Design review of a minibinder against NEURL4

A phenylalanine on a strand of human Neuralized-like protein 4 (NEURL4) marks this site, an aromatic ring on a surface that also offers a leucine, a valine and several polar and charged side chains. The binder is a helical miniprotein of 95 residues. Every structure and outcome below reflects how a predictive model sees the interface, and none comes from an experiment.

Target sequence: TLEFLENHGKNILLSNGNRTATRVASYNQGIVVINQPLVPQLLVQVRIDFLNRQWTSSLVLGVITCAPERLNFPASACALKRAAWLLRGRGVFHNGLKICEKFGPNLDTCPEGTILGLRLDSSGGLHLHVNGVDQGVAVPDVPQPCHALVDLYGQCEQVTIVNP

Starting binder: ERSDAFLLFFEAQAIIERGGDPEEALKKAKEAFELFIKEGNLVFAAFTAVVIVELLKKLGKDPEEIKKWIEIAIELAEKAGGKWAVELARKLEKE

Structure prediction before any mutation:
Amino acid sequence: TLEFLENHGKNILLSNGNRTATRVASYNQGIVVINQPLVPQLLVQVRIDFLNRQWTSSLVLGVITCAPERLNFPASACALKRAAWLLRGRGVFHNGLKICEKFGPNLDTCPEGTILGLRLDSSGGLHLHVNGVDQGVAVPDVPQPCHALVDLYGQCEQVTIVNP
Amino acid sequence: ERSDAFLLFFEAQAIIERGGDPEEALKKAKEAFELFIKEGNLVFAAFTAVVIVELLKKLGKDPEEIKKWIEIAIELAEKAGGKWAVELARKLEKE
């Protein structure tokens, strides 16, 4: 089954069979990674459980292409300088650099209850899903193997892996 | 929709982070602890017990009360299981 890896940001506490991640302090140190690499036809979905709207920025979604089990995570995902493709706000970032200003919905405005999904298509394109609706290809050619990553940043205090 | 347990937990944490009244934080943490127990959320009951220990130490409370909460936190973490529980127990034993 899909779970968050035991290797995660320092401010994360895993619960619910490691399917729920909570940021228990501060606004950062909240990186979690899904335990299985993405493969075509695997849809990884998380539900936003808790938000704190005092922050202006919210969670970051994306993938890393390095082995996550022993990786030392930085304080935030956008500080990853290697092997990372990230969705933040409306933009897409690669290794800390914004490569697309406006891809899809603004992650900073997603309410509690939103279900966000990531999958690879057969060409290696990374798709974002929002509440079951495919938003299209955010990154056209992601190297494999890669793992889904969530950074419980700012507003985002808890997410849970949902369904199959 | 945030449960009452998590609401109280995050309120206590916010007080701690802003340097507010540790007695107020302790009250909210104890209430959150009881609700996490009632809900069967052993992981967060254990973590909240650690927060309670830290607050009791800050307030200079009775060492026997602090010891009891340390034992509560370790017992709950061991029951909840996982790598997290081992690390929590190790941290508390150093105190």
């Amino acid at each position: 089954t899909l779970e968050f890896l035991e290797n995660h940001g320092k401010n994360i506490l895993l619960s619910n069979g490691n399917r729920t991640a909570t940021r228990v302090a501060s606004y950062n140190q909240g990186i979690v990674v899904i335990n299985q690499p993405l493969v075509p036809q695997l849809l990884v979905q998380v539900r936003i459980d808790f938000l704190n709207r005092q922050w202006t920025s919210s969670l970051v979604l994306g993938v890393i292409t390095c082995a996550p089990e022993r990786l030392n995570f930085p304080a935030s995902a956008c500080a990853l300088k290697r092997a990372a493709w990230l969705l933040r706000g409306r933009g897409v970032f690669h290794n800390g650099l914004k490569i697309c200003e406006k891809f899809g919905p603004n992650l900073d405005t997603c309410p509690e209850g939103t279900i966000l999904g990531l999958r690879l298509d057969s060409s290696g394109g990374l798709h974002l899903h929002v509440n079951g609706v495919d938003q299209g290809v955010a990154v056209p050619d992601v190297p494999q193997p890669c793992h889904a990553l969530v950074d419980l940043y700012g507003q985002c205090e808890q997410v849970t892996i949902v369904n199959p | 929709e945030r449960s009452d347990a998590f609401l109280l937990f995050f309120e206590a944490q916010a007080i701690i982070e802003r340097g507010g009244d540790p007695e107020e934080a302790l009250k909210k943490a104890k209430e959150a602890f009881e609700l996490f127990i009632k809900e069967g959320n052993l992981v967060f009951a254990a973590f909240t017990a650690v927060v309670i220990v830290e607050l009791l130490k800050k307030l200079g409370k009775d060492p026997e009360e602090i010891k009891k909460w340390i034992e509560i936190a370790i017992e709950l973490a061991e029951k909840a299981g996982g790598k997290w529980a081992v690390e929590l127990a190790r941290k508390l034993e150093k105190e």

At the start, the binder's first helix lays Phe6 and Phe10 against that ring, target Phe50. Binder Val43, Phe44 and Phe47 from the third helix and Trp84 from the fifth gather around target Leu13. Each round makes one swap in the parent sequence, meaning the best design up to that point, and is judged against it.

Round 1 swaps binder Gln13 to Gly in the first helix, where the glutamine hydrogen-bonds to the backbone of target Val24. The variant ranks lower and is dropped. The model cannot place it on the target with confidence. Glycine has no side chain to make that bond and tends to loosen helices, and either could contribute.

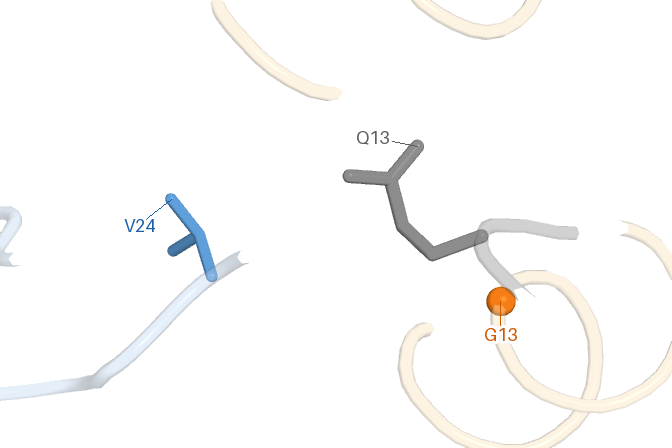
Gln13 to Gly beside target Val24, with the old side chain in gray, the new residue in orange and the target in blue. These views use one predicted model apiece and draw its polar contacts as dashes; the text follows the consensus of the predictions, so the two can differ.

Round 2 moves a turn along the helix and changes binder Glu17 to Leu. The glutamate rests against target Ser26. The ranking is about level, so the parent sequence stays. Leucine only grazes target Gln54. Binder Phe44 gains contact with target Ser15, but binder Phe6 leaves target Phe50, and binder Arg2 loses its bonds to target Leu51 and Glu157. These shifts may offset one another.

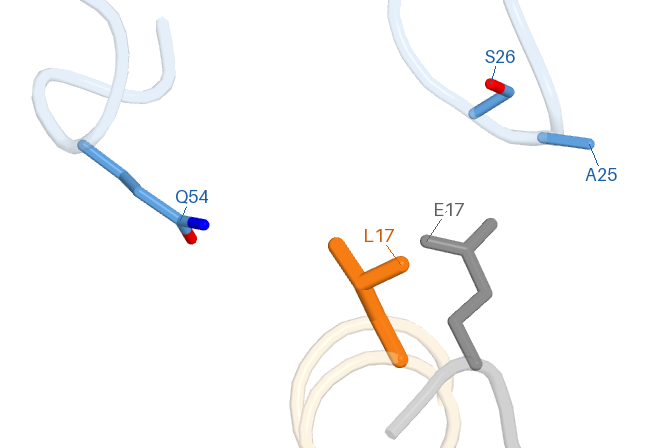
Glu17 to Leu, with target Ala25, Ser26 and Gln54.

Round 3 swaps binder Gln13 to Arg, again replacing the side chain that bonds to the backbone of target Val24. This is a far better predicted binder and becomes the parent sequence. Arginine keeps the hydrogen bond, while binder Phe44 picks up target Ser15 and binder Arg2 gives up its bonds to target Leu51 and Glu157. Those side effects also appear in round 2 without a gain, so the contacts do not explain the jump. Arginine's longer reach and positive charge may suit the backbone carbonyls of this target loop.

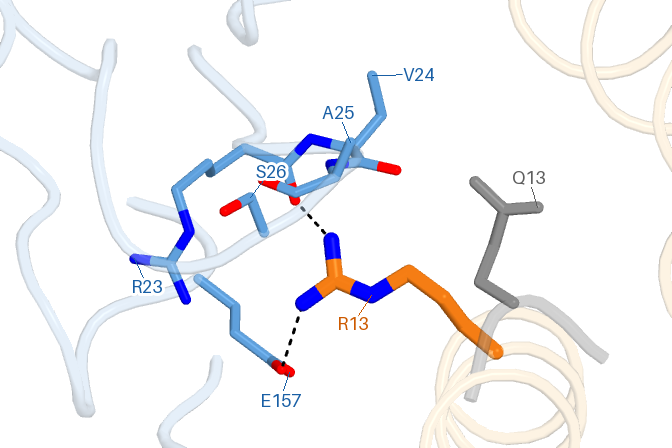
Gln13 to Arg, with target Arg23, Val24, Ala25, Ser26 and Glu157.

Round 4 changes binder Ala85 to Leu in the fifth helix, where alanine has no lasting contact with the target. The calculation favors the swap, and it is carried forward. Leucine makes no consistent contact either. It may improve the binder's own packing next to Trp84, though that is only an inference.

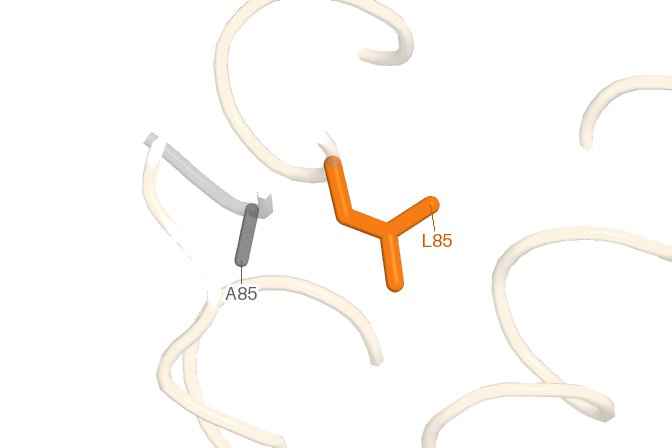
Ala85 to Leu, with no target residue near enough to draw.

Round 5 swaps Gly82 to Val, in a binder loop just before the fifth helix. The glycine makes no regular contact with the target. The variant ranks about the same and is not kept. Valine brushes target Leu13, apparently too lightly to bring a net benefit.

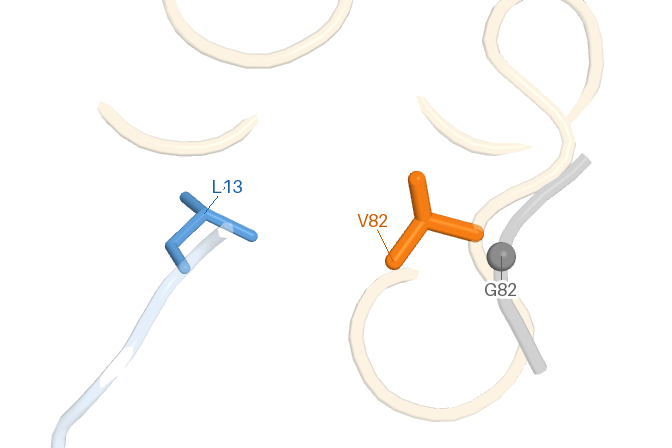
Gly82 to Val, with target Leu13.

Round 6 takes the same unengaged loop position and changes binder Gly82 to Ala. The result is a poorer predicted binder, leaving the parent sequence as it is. Alanine finds no steady partner, although binder Glu1 now meets target Arg47. Lost glycine flexibility is an unconvincing reason, since valine is tolerated here, and the contacts offer no better one.

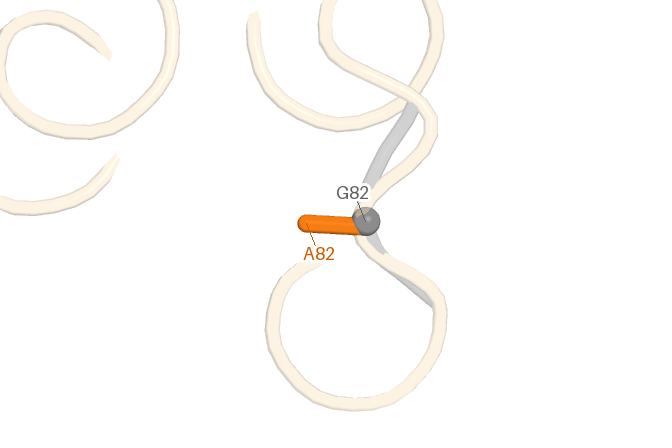
Gly82 to Ala, with no target residue within drawing range.

Round 7 swaps binder Phe44 to Ser in the third helix. The ring lies across target Leu13, Ser15, Thr22 and Val24. The calculation strongly disfavors this change, and phenylalanine stays. No reliable bound arrangement emerges. A small polar side chain probably cannot cover the nonpolar surface that the ring buries between the target's strands and the adjoining loop.

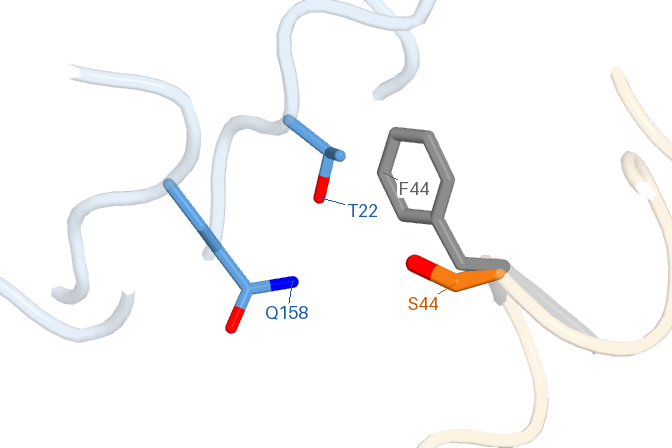
Phe44 to Ser, with the old binder laid onto the new pose and target Thr22 and Gln158 drawn.

Round 8 changes binder Gly82 to Asp, at the loop glycine that has no steady target partner. The variant ranks slightly higher and becomes the parent sequence. Aspartate just reaches target Leu13, and binder Leu85 now settles against that same residue. Valine also brushes Leu13 without a gain, so the light touch is an unlikely cause. Aspartate often stabilizes turns and helix starts, and it may help seat the fifth helix.

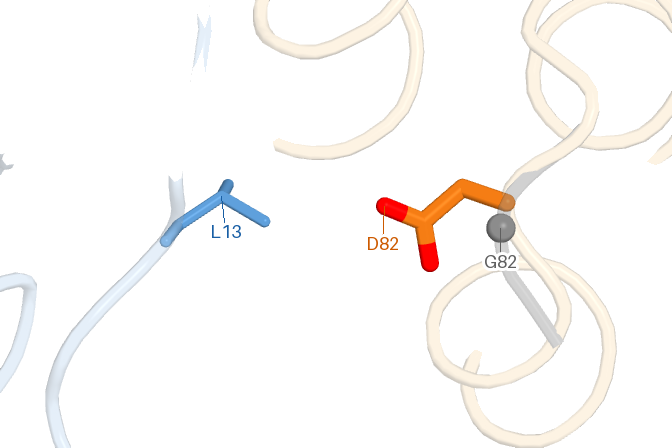
Gly82 to Asp, with target Leu13.

Round 9 swaps binder Phe6 to Ser, early in the first helix, where the ring leans on target Phe50. This is a far poorer predicted binder and is set aside. Its position on the target is uncertain. The likely cost is the loss of ring-against-ring packing, which a serine hydroxyl cannot replace.

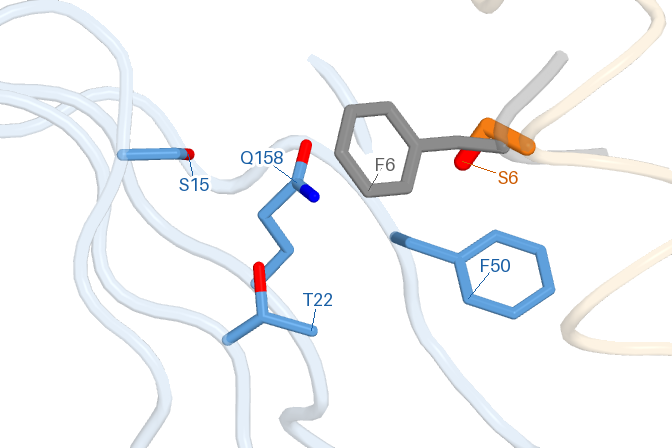
Phe6 to Ser, with target Ser15, Thr22, Phe50 and Gln158.

Round 10 changes binder Ala14 to Gln, at a first-helix position with no sustained target contact. The calculation is about indifferent, and the swap is not carried forward. Glutamine skims target Asn52, and binder Val43 gains contact with target Ser15. A longer side chain can evidently reach the target from here, but this neutral one seems to add little.

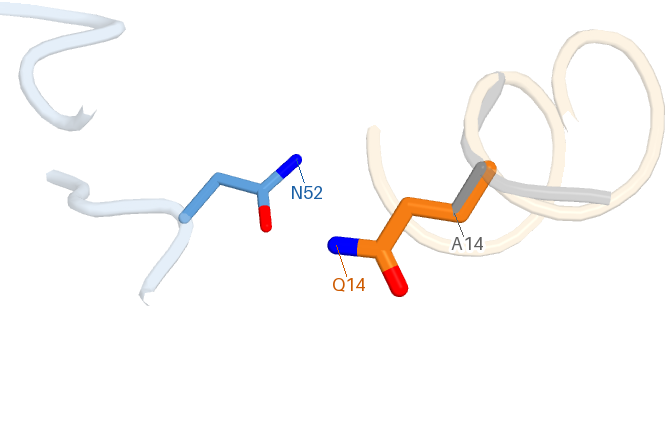
Ala14 to Gln, with target Asn52.

Round 11 swaps binder Ala14 to Arg, replacing the same short side chain that stands clear of the target. The variant ranks higher and takes over as the parent sequence. Arginine lies along target Asn52 and forms a salt bridge with target Glu157. That charge pairing, unavailable to glutamine, is the probable source of the gain. It seems to outweigh two costs: binder Glu17 now sits near the like charge of target Glu157, and binder Arg13 loses the contact with target Ala25 and the hydrogen bond to the target Ser26 backbone that it has acquired by this stage.

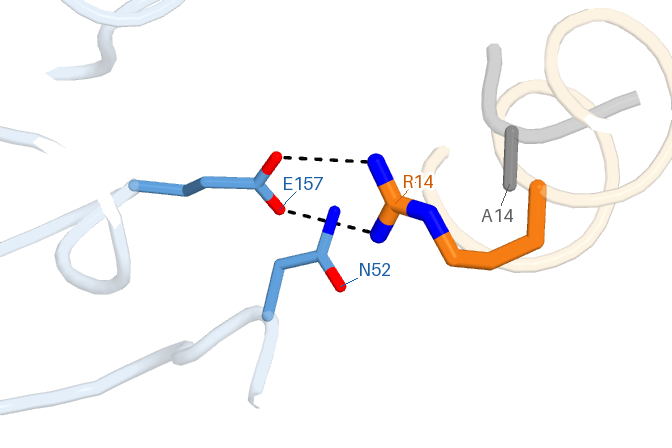
Ala14 to Arg, with target Asn52 and Glu157.

Round 12 changes binder Asn41 to His, in the loop before the third helix, where asparagine lightly touches target Ser15. The swap is disfavored by the calculation and dropped. Histidine makes the same marginal contact. Elsewhere, binder Leu7 replaces binder Arg2 against target Phe50, binder Arg13 touches and hydrogen-bonds to target Ala25, and binder Glu17 is no longer close to target Glu157. None of this clearly accounts for the decline. Asparagine may simply fit the loop's shape better.

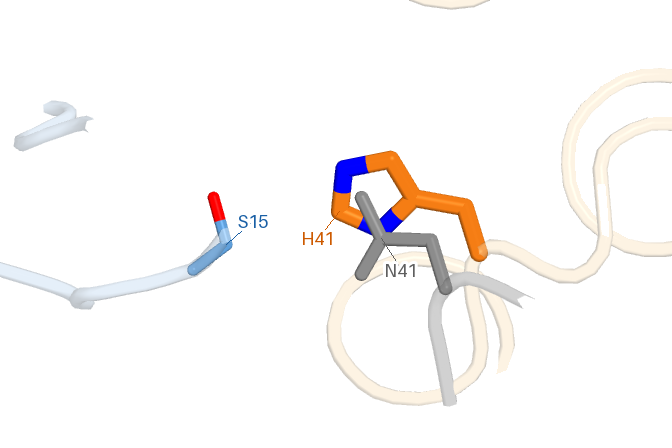
Asn41 to His, with target Ser15.

Round 13 swaps binder Phe10 to Tyr, adding a hydroxyl to a first-helix ring that sits against target Phe50 and Glu157. The variant ranks far lower, so phenylalanine is retained. Tyrosine keeps both partners, but binder Trp84 comes off target Leu13. Binder Glu1 forms a salt bridge with target Arg47, binder Arg2 and Leu7 meet target Asp49 and Phe50 respectively, and binder Glu17 no longer crowds target Glu157. One reading is that the hydroxyl is hard to accommodate and tilts the binder toward its N-terminal end, where the new contacts do not make up the loss.

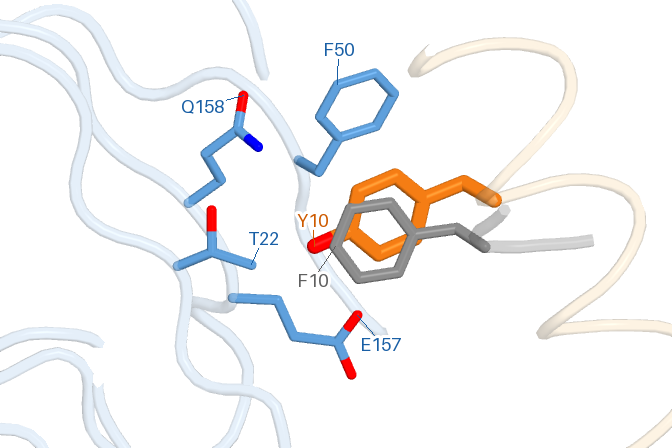
Phe10 to Tyr, with target Thr22, Phe50, Glu157 and Gln158.

Round 14 changes binder Arg14 to Ser. The arginine runs beside target Asn52 and pairs with target Glu157. Serine gives a poorer predicted binder and is not adopted. It holds no steady target contact. Binder Arg13 recovers its interactions with target Ala25 and Ser26, binder Leu7 replaces Arg2 at target Phe50, and the like-charge approach of binder Glu17 disappears. That the variant still falls supports the inference that the salt bridge is what makes position 14 useful.

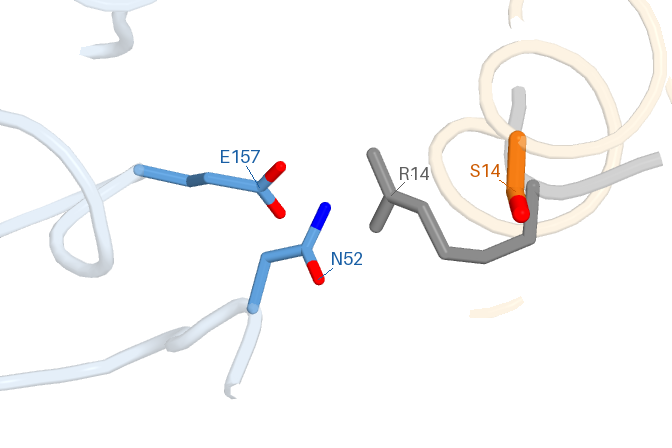
Arg14 to Ser, with target Asn52 and Glu157.

The best design of the series is the one from round 11, carrying Gln13 to Arg, Ala14 to Arg, Gly82 to Asp and Ala85 to Leu. It ranks far higher than the start, and its interface is predicted with confidence.

Final binder: ERSDAFLLFFEARRIIERGGDPEEALKKAKEAFELFIKEGNLVFAAFTAVVIVELLKKLGKDPEEIKKWIEIAIELAEKAGDKWLVELARKLEKE

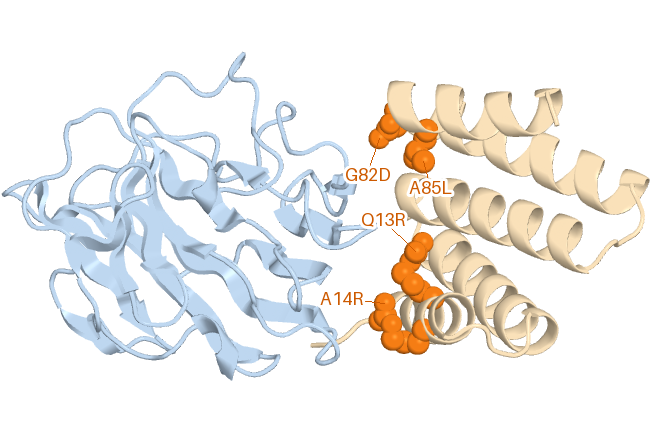
The whole final complex, with the target in pale blue, the binder in pale orange and the side chains that differ from the start as orange spheres.

The predictions favor a binder that covers two nonpolar patches on this target. Target Phe50 takes phenylalanines at binder positions 6 and 10. The patch around target Leu13 and Val24 takes binder Phe44, with Val43, Phe47, Trp84 and Leu85 around it. Of those neighbors only position 85 is varied, and there leucine ranks above alanine.

Alongside these patches, the predictions favor arginine at binder position 13, bonding to the backbone of target Val24, and at position 14, pairing with target Glu157. In the binder's loops, aspartate is slightly preferred at 82, and asparagine ranks above histidine at 41. They argue most strongly against serine in place of the rings at 6 and 44 and against tyrosine at 10, conservative as that swap looks. Glycine at 13, serine at 14 and alanine at 82 are also disfavored.